The feature to notice first at this site is an exposed phenylalanine in a loop of the target, a broad aromatic face ringed by small and greasy neighbours. The target is an AMP-binding enzyme family protein from Pseudomonadota, and the sequence shown may be one domain of it. The binder is a 63-residue miniprotein. Every structure and every binding outcome here is computed by a prediction model; none is measured.

Target sequence: MDVQNLLMASRPRQPQVLDQQTVDGELHLQLMVPPDLAFFSGHFPKAPVLPGVVQVEWAISLGQRLLNLLTDFAGMEVLKFQQLVRPGDRLKLTLRFDAARSKLHFAFHNSENAPCSSGRIVLEGDHA

Starting binder sequence: MLRVKAKRSKDGKSALVTFRYEGNSKTFTQRMSLESALMLFGAPDVSEIEFYDDDVKAKALKD

Predicted complex (target, then binder):
């Protein structure tokens, strides 16, 4: 086994962002699930699936960074997982922050516009 | 980092899933079907999900 090949075989941990637009107060991201994503390594060679928990983590991290959401995490609500996501899939992620309620709404849809996962992330408000 | 663990329902037909964001003491628990739990964990079948029982969880929380 070539050590150089092992070093060059490092795997991504994040989606590839293909496009970013704001539409009617929502952030719309076009994503591609890298086929060599680290989460697929050693996990179920016959039927690799992107775990729903990774989708939630991506929604949180992208929402915090891209919408400048700096308040502390306070909870989650109404998580749904409805369609499988596979290596190489293209996804649309929609993110909308409801400032009045301090909730980040997220939804992933596949290339056929079918829902894959969705939910609400509750952040601490700065309203006292 | 989001941490997730699952407990099987009494009738064995659903999962009680607990989420906790690392660095935060608050948890969120949601009941979901076993099918949804498979999607959550990215597992091909239920045998690949590590379920906790009440005794293990209760002991860990008493620290």
């Amino acid at each position: 086994m070539d050590v150089q090949n092992l070093l060059m075989a490092s795997r991504p941990r994040q989606p590839q962002v293909l496009d970013q637009q704001t539409v009617d107060g929502e952030l719309h991201l076009q994503l591609m699930v890298p086929p060599d994503l680290a989460f697929f390594s050693g996990h179920f060679p016959k039927a690799p699936v992107l775990p729903g928990v990774v989708q939630v983590e991506w929604a949180i991290s992208l929402g915090q960074r891209l919408l400048n959401l700096l308040t502390d995490f306070a909870g989650m609500e109404v998580l749904k997982f409805q369609q499988l996501v596979r290596p190489g899939d293209r996804l649309k992620l929609t993110l909308r922050f409801d400032a009045a309620r301090s909730k980040l709404h997220f939804a992933f849809h596949n290339s056929e516009n079918a829902p894959c996962s969705s939910g609400r992330i509750v952040l601490e408000g700065d309203h006292a | 980092m989001l941490r997730v663990k699952a407990k099987r329902s009494k009738d064995g037909k659903s999962a009680l899933v607990t989420f906790r964001y690392e660095g935060n003491s608050k948890t969120f628990t949601q009941r979901m079907s076993l099918e949804s739990a498979l999607m959550l964990f990215g597992a091909p079948d239920v045998s690949e999900i590590e379920f906790y029982d009440d005794d293990v969880k209760a002991k860990a929380l008493k620290d």

That phenylalanine is the target's F81. In the starting design, the binder's M32, M39 and L40 all lie against it. Nearby, the binder's L2 and V4 meet the target's V53, its Y21 sits on I60 and F73, and its K26 forms a salt bridge with E124. Each round below tests replacements on the incumbent, the best design so far.

## Round 1: Y21W, F28A, S36D

Q: The binder's Y21, on a strand, rests on the target's I60 and F73. F28, on the next strand, just grazes M76, and S36, on the first helix, just grazes F81. What happens when they become tryptophan, alanine and aspartate together?

A: The trio is expected to reduce affinity greatly, and the starting design remains the incumbent. The model finds no trustworthy placement for the variant, so there are no new contacts to read. A bulkier ring, a lost ring and an added negative charge all arrive at once, and the round cannot say which matters.

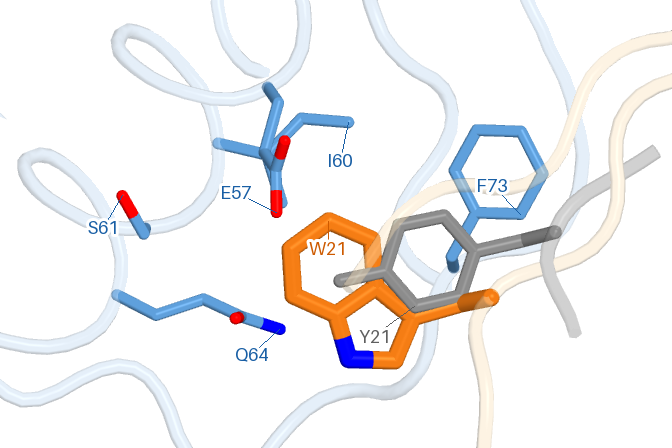
Close-up of Y21W, with the old side chain in gray, the new one in orange and the target's residues, including I60 and F73, in blue. In every panel, a dashed line is a polar contact in that particular model; the text counts only contacts that most of the models share.

## Round 2: L40V

Q: The binder's L40, on the first helix, packs against the target's G52, V53 and F81, while its backbone hydrogen-bonds to the backbone of G52 and V53. What does a shorter greasy side chain do here?

A: The modelled interaction gets stronger, and L40V joins the incumbent. V40 keeps both backbone hydrogen bonds and its packing on F81, but no longer packs on G52 or V53. Elsewhere, the binder's F19 now reaches V53. A likely reason is size: the smaller valine may sit more comfortably in a tight spot.

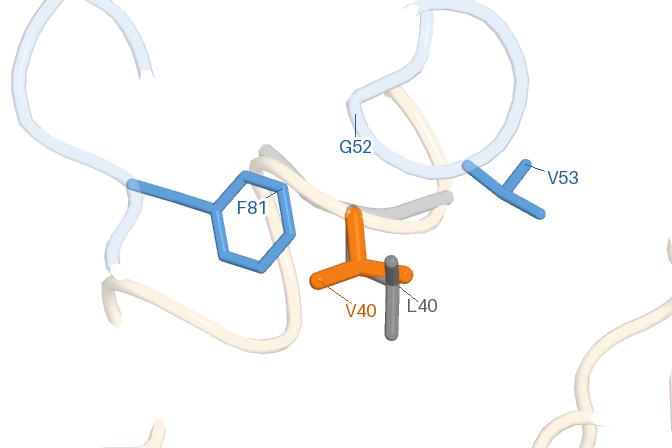
Close-up of L40V with the target's G52, V53 and F81.

## Round 3: V40M

Q: The same helix position now holds V40, which packs on the target's F81 and hydrogen-bonds through its backbone to G52 and V53. What if the side chain becomes long and flexible?

A: This replacement is expected to reduce affinity by a large margin, so V40 stays. The model no longer settles on a convincing pose. Methionine is greasy too, so length is the likelier problem, in keeping with the gain from shortening this residue.

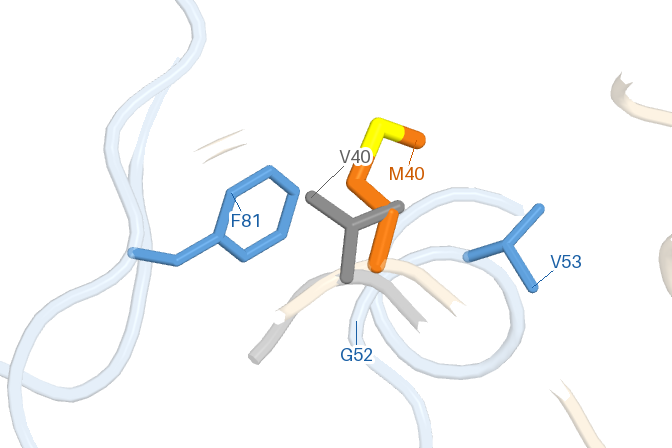
Close-up of V40M with the target's G52, V53 and F81.

## Round 4: M1K

Q: The binder's M1, at the start of the first strand, packs on the target's F39. What does a positively charged lysine do in its place?

A: Affinity is expected to stay about the same, and the incumbent keeps M1. K1 gives up the packing on F39 and lies near the target's R13, which carries the same charge. Neither change seems to cost much, which suggests that this edge contributes little.

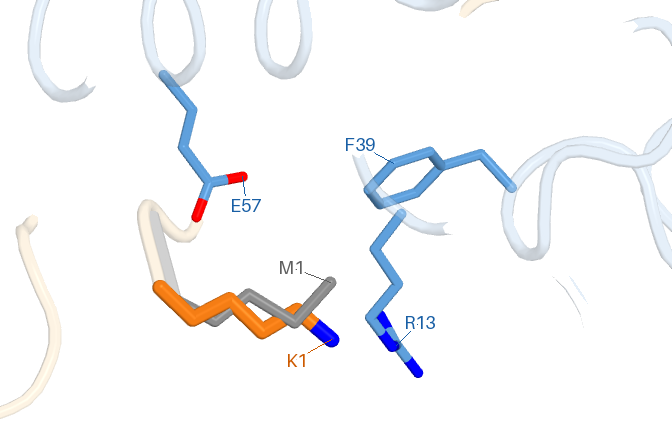
Close-up of M1K with the target's R13, F39 and E57.

## Round 5: F28L

Q: The binder's F28, on the third strand, only brushes the target's M76. Does leucine, greasy but without a ring, serve better?

A: The modelled interaction gets weaker, and F28 remains. Yet L28 packs on both M76 and L79, more than F28 manages, so the contacts do not explain the loss. One possibility is that this position favors an aromatic ring.

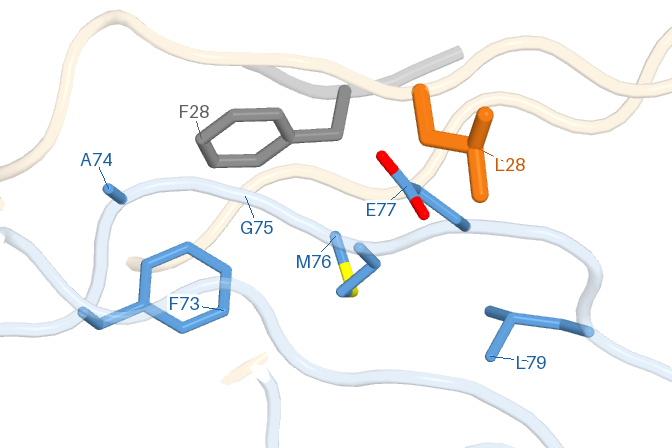
Close-up of F28L with the target's M76, E77 and L79 among the residues drawn.

## Round 6: F28Y, M39L, P44A

Q: Three replacements come together. The binder's F28 still only brushes the target's M76. M39, on the first helix, packs on F81, Q82 and L84, with a backbone hydrogen bond to the backbone of G52. P44, in a loop, packs on the target's F44. What do tyrosine, leucine and alanine do in their places?

A: The set is expected to enhance affinity, and all three replacements enter the incumbent. Y28 now packs on M76, E77 and L79. L39 keeps its backbone hydrogen bond and adds Q83 to its neighbours. A44 has no lasting contact with the target, and the binder's E48 also lets go of the target's F44. The fuller packing at 28 and 39 may outweigh what is lost at F44, but the round does not separate the three.

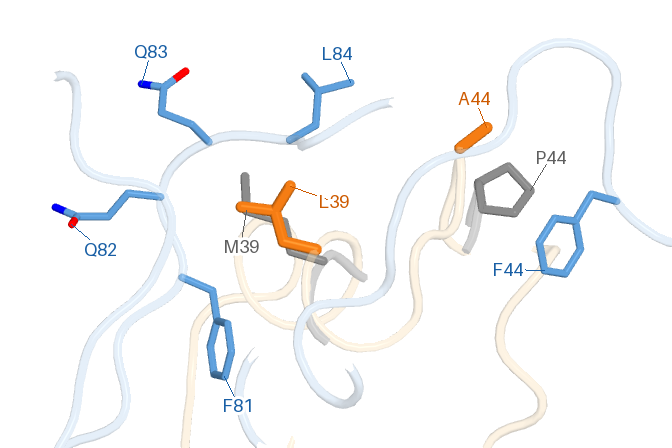
Close-up of M39L and P44A with the target's F44, F81, Q82, Q83 and L84.

## Round 7: Y21M

Q: The binder's Y21 packs on the target's I60 and F73. Can methionine, flexible and without a ring, take over?

A: The replacement is expected to reduce affinity, so Y21 stays. M21 still packs on I60 and F73, and the side chain of the binder's N24 gains a hydrogen bond to the backbone of F73. The list of partners therefore does not show the cost. Losing tyrosine's aromatic ring beside F73 is a plausible cause.

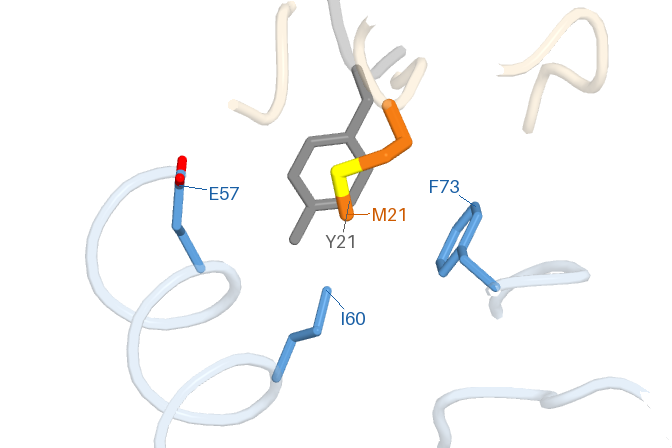
Close-up of Y21M with the target's E57, I60 and F73.

## Round 8: Q30K

Q: The binder's Q30, on the third strand, packs on the target's L79, and its side chain hydrogen-bonds to that residue's backbone. What happens if it becomes lysine?

A: The modelled interaction gets weaker, and Q30 is kept. K30 loses both contacts with L79 and merely skims M76, E77 and V78. The binder's M32 also leaves F81, and the side chain of S36 loses its hydrogen bond to the backbone of F81, while N24 gains one to the backbone of F73. A long, charged side chain appears to be a poor substitute for glutamine's neutral, polar one.

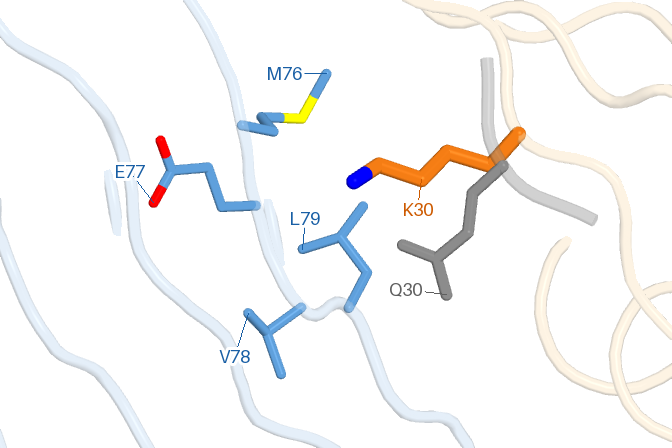
Close-up of Q30K with the target's M76, E77, V78 and L79.

## Round 9: N24Q, Y28F, L39V

Q: The binder's N24, in a loop, lightly touches the target's F73. Y28 packs on M76, E77 and L79. L39 packs on F81, Q82, Q83 and L84 and hydrogen-bonds through its backbone to G52. What follows from glutamine, phenylalanine and valine at these positions?

A: Together they are expected to leave affinity roughly level, and none is adopted. Q24 touches F73 as lightly as before, and F28 keeps all three partners of Y28. V39 holds its backbone hydrogen bond, F81 and L84, but drops Q82 and Q83. The similar contacts fit the flat result, though small opposing effects could also cancel.

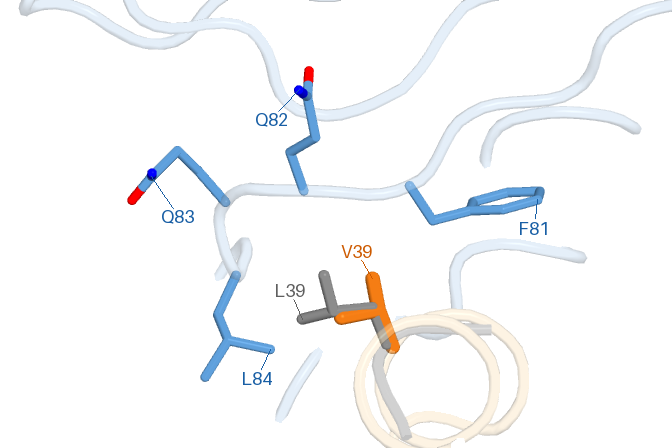
Close-up of L39V with the target's F81, Q82, Q83 and L84.

## Round 10: A43Y, L61P, K62P

Q: The binder's A43, in a loop, and L61 and K62, on the second helix, have no steady contact with the target. What do a tyrosine and two prolines change?

A: The combination is expected to reduce affinity, so the incumbent stands. Y43 does find a partner, packing on the target's F44, while P61 and P62 touch nothing. The added contact evidently does not rescue the design, and the contacts do not show where the loss comes from.

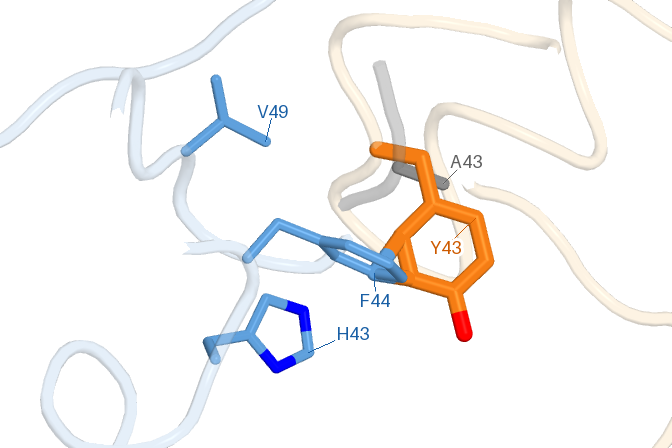
Close-up of A43Y with the target's H43, F44 and V49.

## Round 11: E48D, V56Q, L61P

Q: In the incumbent, the binder's E48, in a loop, and V56 and L61, on the second helix, make no steady contact with the target. How much do aspartate, glutamine and proline matter there?

A: Predicted affinity barely moves, and the incumbent is unchanged. D48, Q56 and P61 are just as free of the target as the residues they replace. Distance from the interface is the simplest explanation.

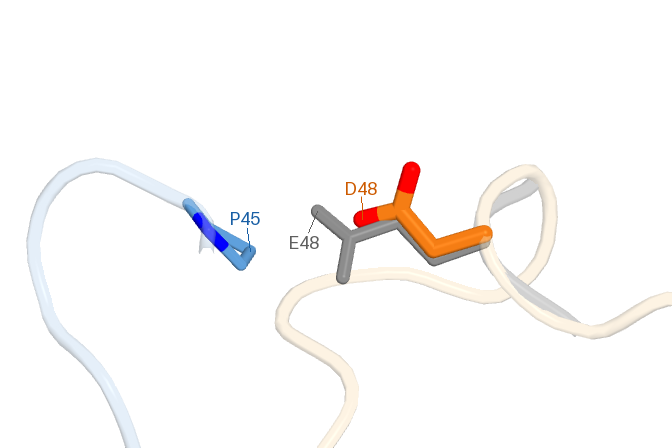
Close-up of E48D with the target's P45.

## Round 12: V4L, L39I, G42Y

Q: The binder's V4, on the first strand, packs on the target's V53. L39 packs on F81, Q82, Q83 and L84, with its backbone hydrogen bond to G52. G42, in a loop, lightly touches V49 and P51. What if they become leucine, isoleucine and tyrosine?

A: A large drop in affinity is expected, and all three original residues stay. No reliable pose emerges, so the new contacts are unknown. Tyrosine is far bulkier than glycine and could crowd the loop near V49 and P51, but the other two replacements may share the blame.

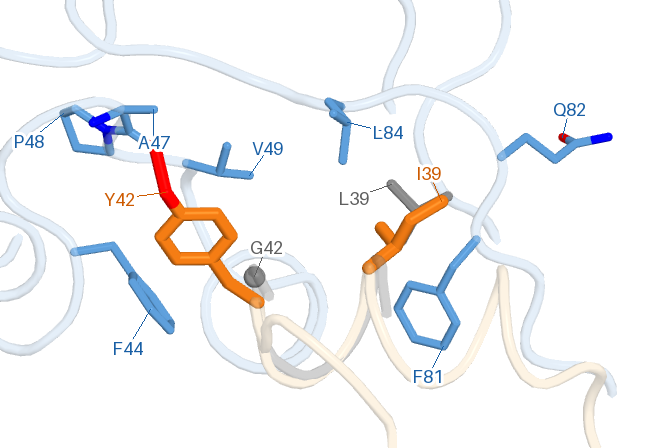
Close-up of L39I and G42Y with the target's V49, F81, Q82 and L84 among the residues drawn.

## Round 13: D63Q

Q: The binder's D63 is its last residue and has no steady contact with the target. Does swapping its negative charge for a neutral glutamine matter?

A: The modelled interaction is essentially unchanged, and D63 stays. Q63 does not touch the target either, so there is little for the swap to alter.

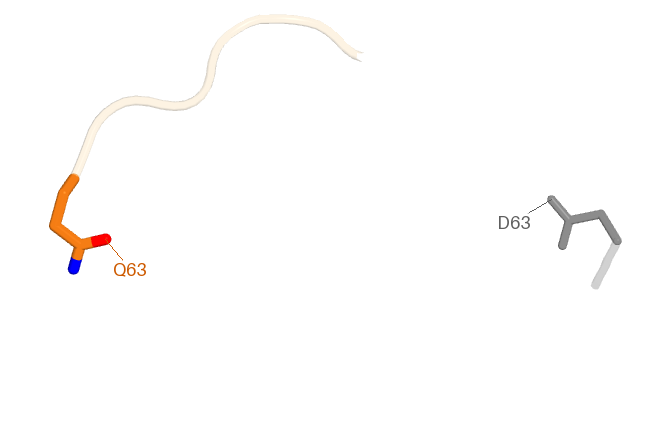
Close-up of D63Q, with the old binder laid onto the new pose and no target residue close enough to be drawn.

## Round 14: K62P

Q: The binder's K62, near the end of the second helix, has no steady contact with the target. What does proline do here on its own?

A: Affinity is expected to hold steady, and K62 is retained. P62 also stays clear of the target. Since this proline is tolerated alone, it is a less likely source of the loss in round 10.

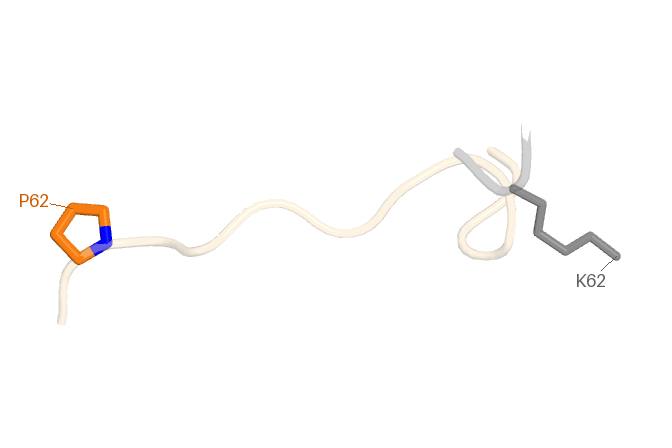
Close-up of K62P, with the old binder laid onto the new pose and no target residue close enough to be drawn.

## Round 15: L2A, L39F, V40K

Q: The binder's L2, on the first strand, packs on the target's V53, V56, E57 and M76, and its backbone hydrogen-bonds to E57. L39 covers F81, Q82, Q83 and L84, and V40 packs on F81; both also hydrogen-bond through their backbones, L39 to G52 and V40 to G52 and V53. What do alanine, phenylalanine and lysine do?

A: The trio is expected to weaken binding severely, and the incumbent holds. The model offers no dependable pose. Lysine places a charge where a small greasy residue sits against F81, a plausible problem, but the smaller residue at 2 and the larger one at 39 cannot be ruled out.

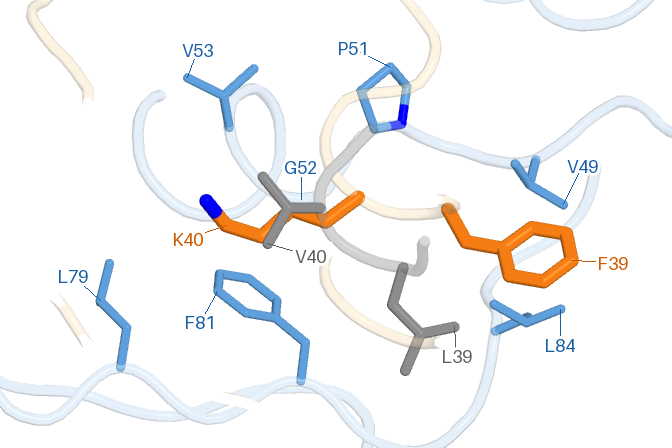
Close-up of L39F and V40K with the target's G52, V53, F81 and L84 among the residues drawn.

## Round 16: L2Y, K26R, Q30W

Q: The binder's L2 packs on the target's V53, V56, E57 and M76, with a backbone hydrogen bond to E57. K26, in a loop, forms a salt bridge with E124. Q30 packs on L79 and hydrogen-bonds to its backbone. How do tyrosine, arginine and tryptophan compare?

A: The modelled interaction becomes much weaker, and nothing is adopted. Again no pose can be trusted. Arginine keeps the positive charge at 26, so the two bulky rings look like the likelier trouble, though the round does not prove it.

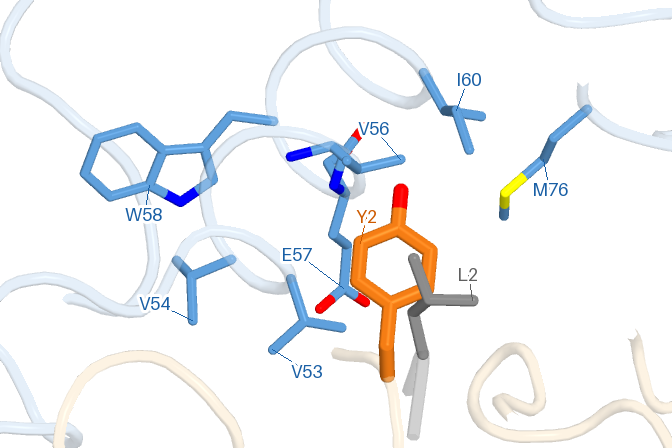
Close-up of L2Y, laid onto the earlier design's pose, with the target's V53, V56, E57 and M76 among the residues drawn.

## Round 17: L2M, Y21Q, Q30R

Q: L2 has the same partners as in the previous round, Y21 packs on the target's I60 and F73, and Q30 holds L79 by packing and a side-chain hydrogen bond. What if the binder carries methionine, glutamine and arginine instead?

A: Affinity is expected to fall sharply, and the incumbent survives. M2 keeps its backbone hydrogen bond to E57 but packs on E57, I60 and F73, leaving V53, V56 and M76. Q21 keeps only F73, R30 has no steady contact, and L39 loses Q83. New contacts from M1 to F39 and from N24's side chain to the backbone of F73 do not make up for this. The loss of greasy packing is a reasonable explanation, shared among the three.

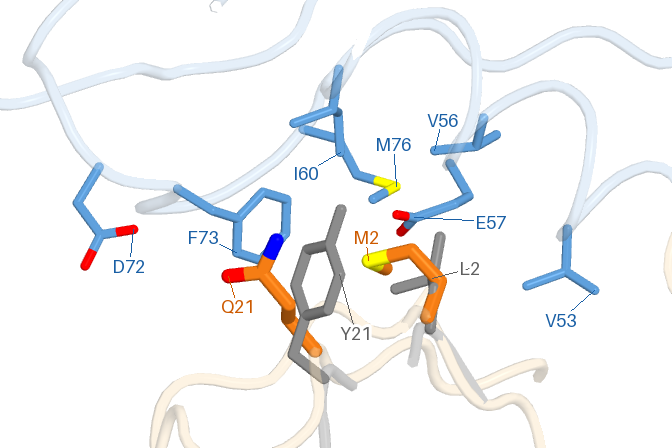
Close-up of L2M and Y21Q with the target's V53, V56, E57, I60, F73 and M76 among the residues drawn.

## The resulting design

The best design is the start plus L40V, F28Y, M39L and P44A. Its predicted affinity is far stronger than the starting design's, and its modelled pose is confident.

Final binder sequence: MLRVKAKRSKDGKSALVTFRYEGNSKTYTQRMSLESALLVFGAADVSEIEFYDDDVKAKALKD

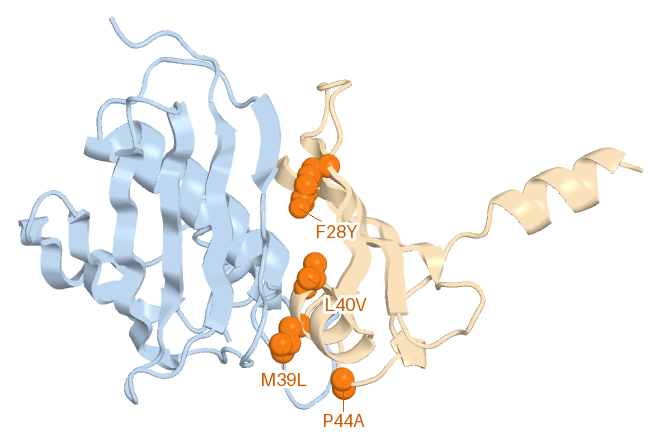
The whole final complex, with the target in pale blue, the binder in pale orange and the side chains that differ from the start as orange spheres.

## What this target wants from a binder

The predictions favor a compact, greasy centre. At binder position 40, beside the target's G52, V53 and F81, valine is preferred to leucine, and methionine alone is very costly; lysine also fails, though only in company. Position 39 suits leucine against F81 through L84. Valine appears tolerable there, while isoleucine and phenylalanine occur only in failing sets.

L2 is best left alone: alanine, tyrosine and methionine all appear in much weaker designs, though never singly. At 21, tyrosine is favored over methionine beside I60 and F73, and the sets with tryptophan or glutamine do worse still. Position 28 seems to want an aromatic ring, either tyrosine or phenylalanine, since leucine alone weakens the prediction.

Position 30 calls for glutamine's neutral, polar side chain at L79. Lysine alone is worse, and arginine and tryptophan sit in failing sets. K26 offers a positive charge to E124, but its value is never tested separately.

What to avoid, then, is length or charge at 40, loss of the ring at 21 or 28, and charge at 30. Positions 62 and 63 tolerate single changes, and 48, 56 and 61 tolerate a joint one, so they offer freedom rather than predicted affinity.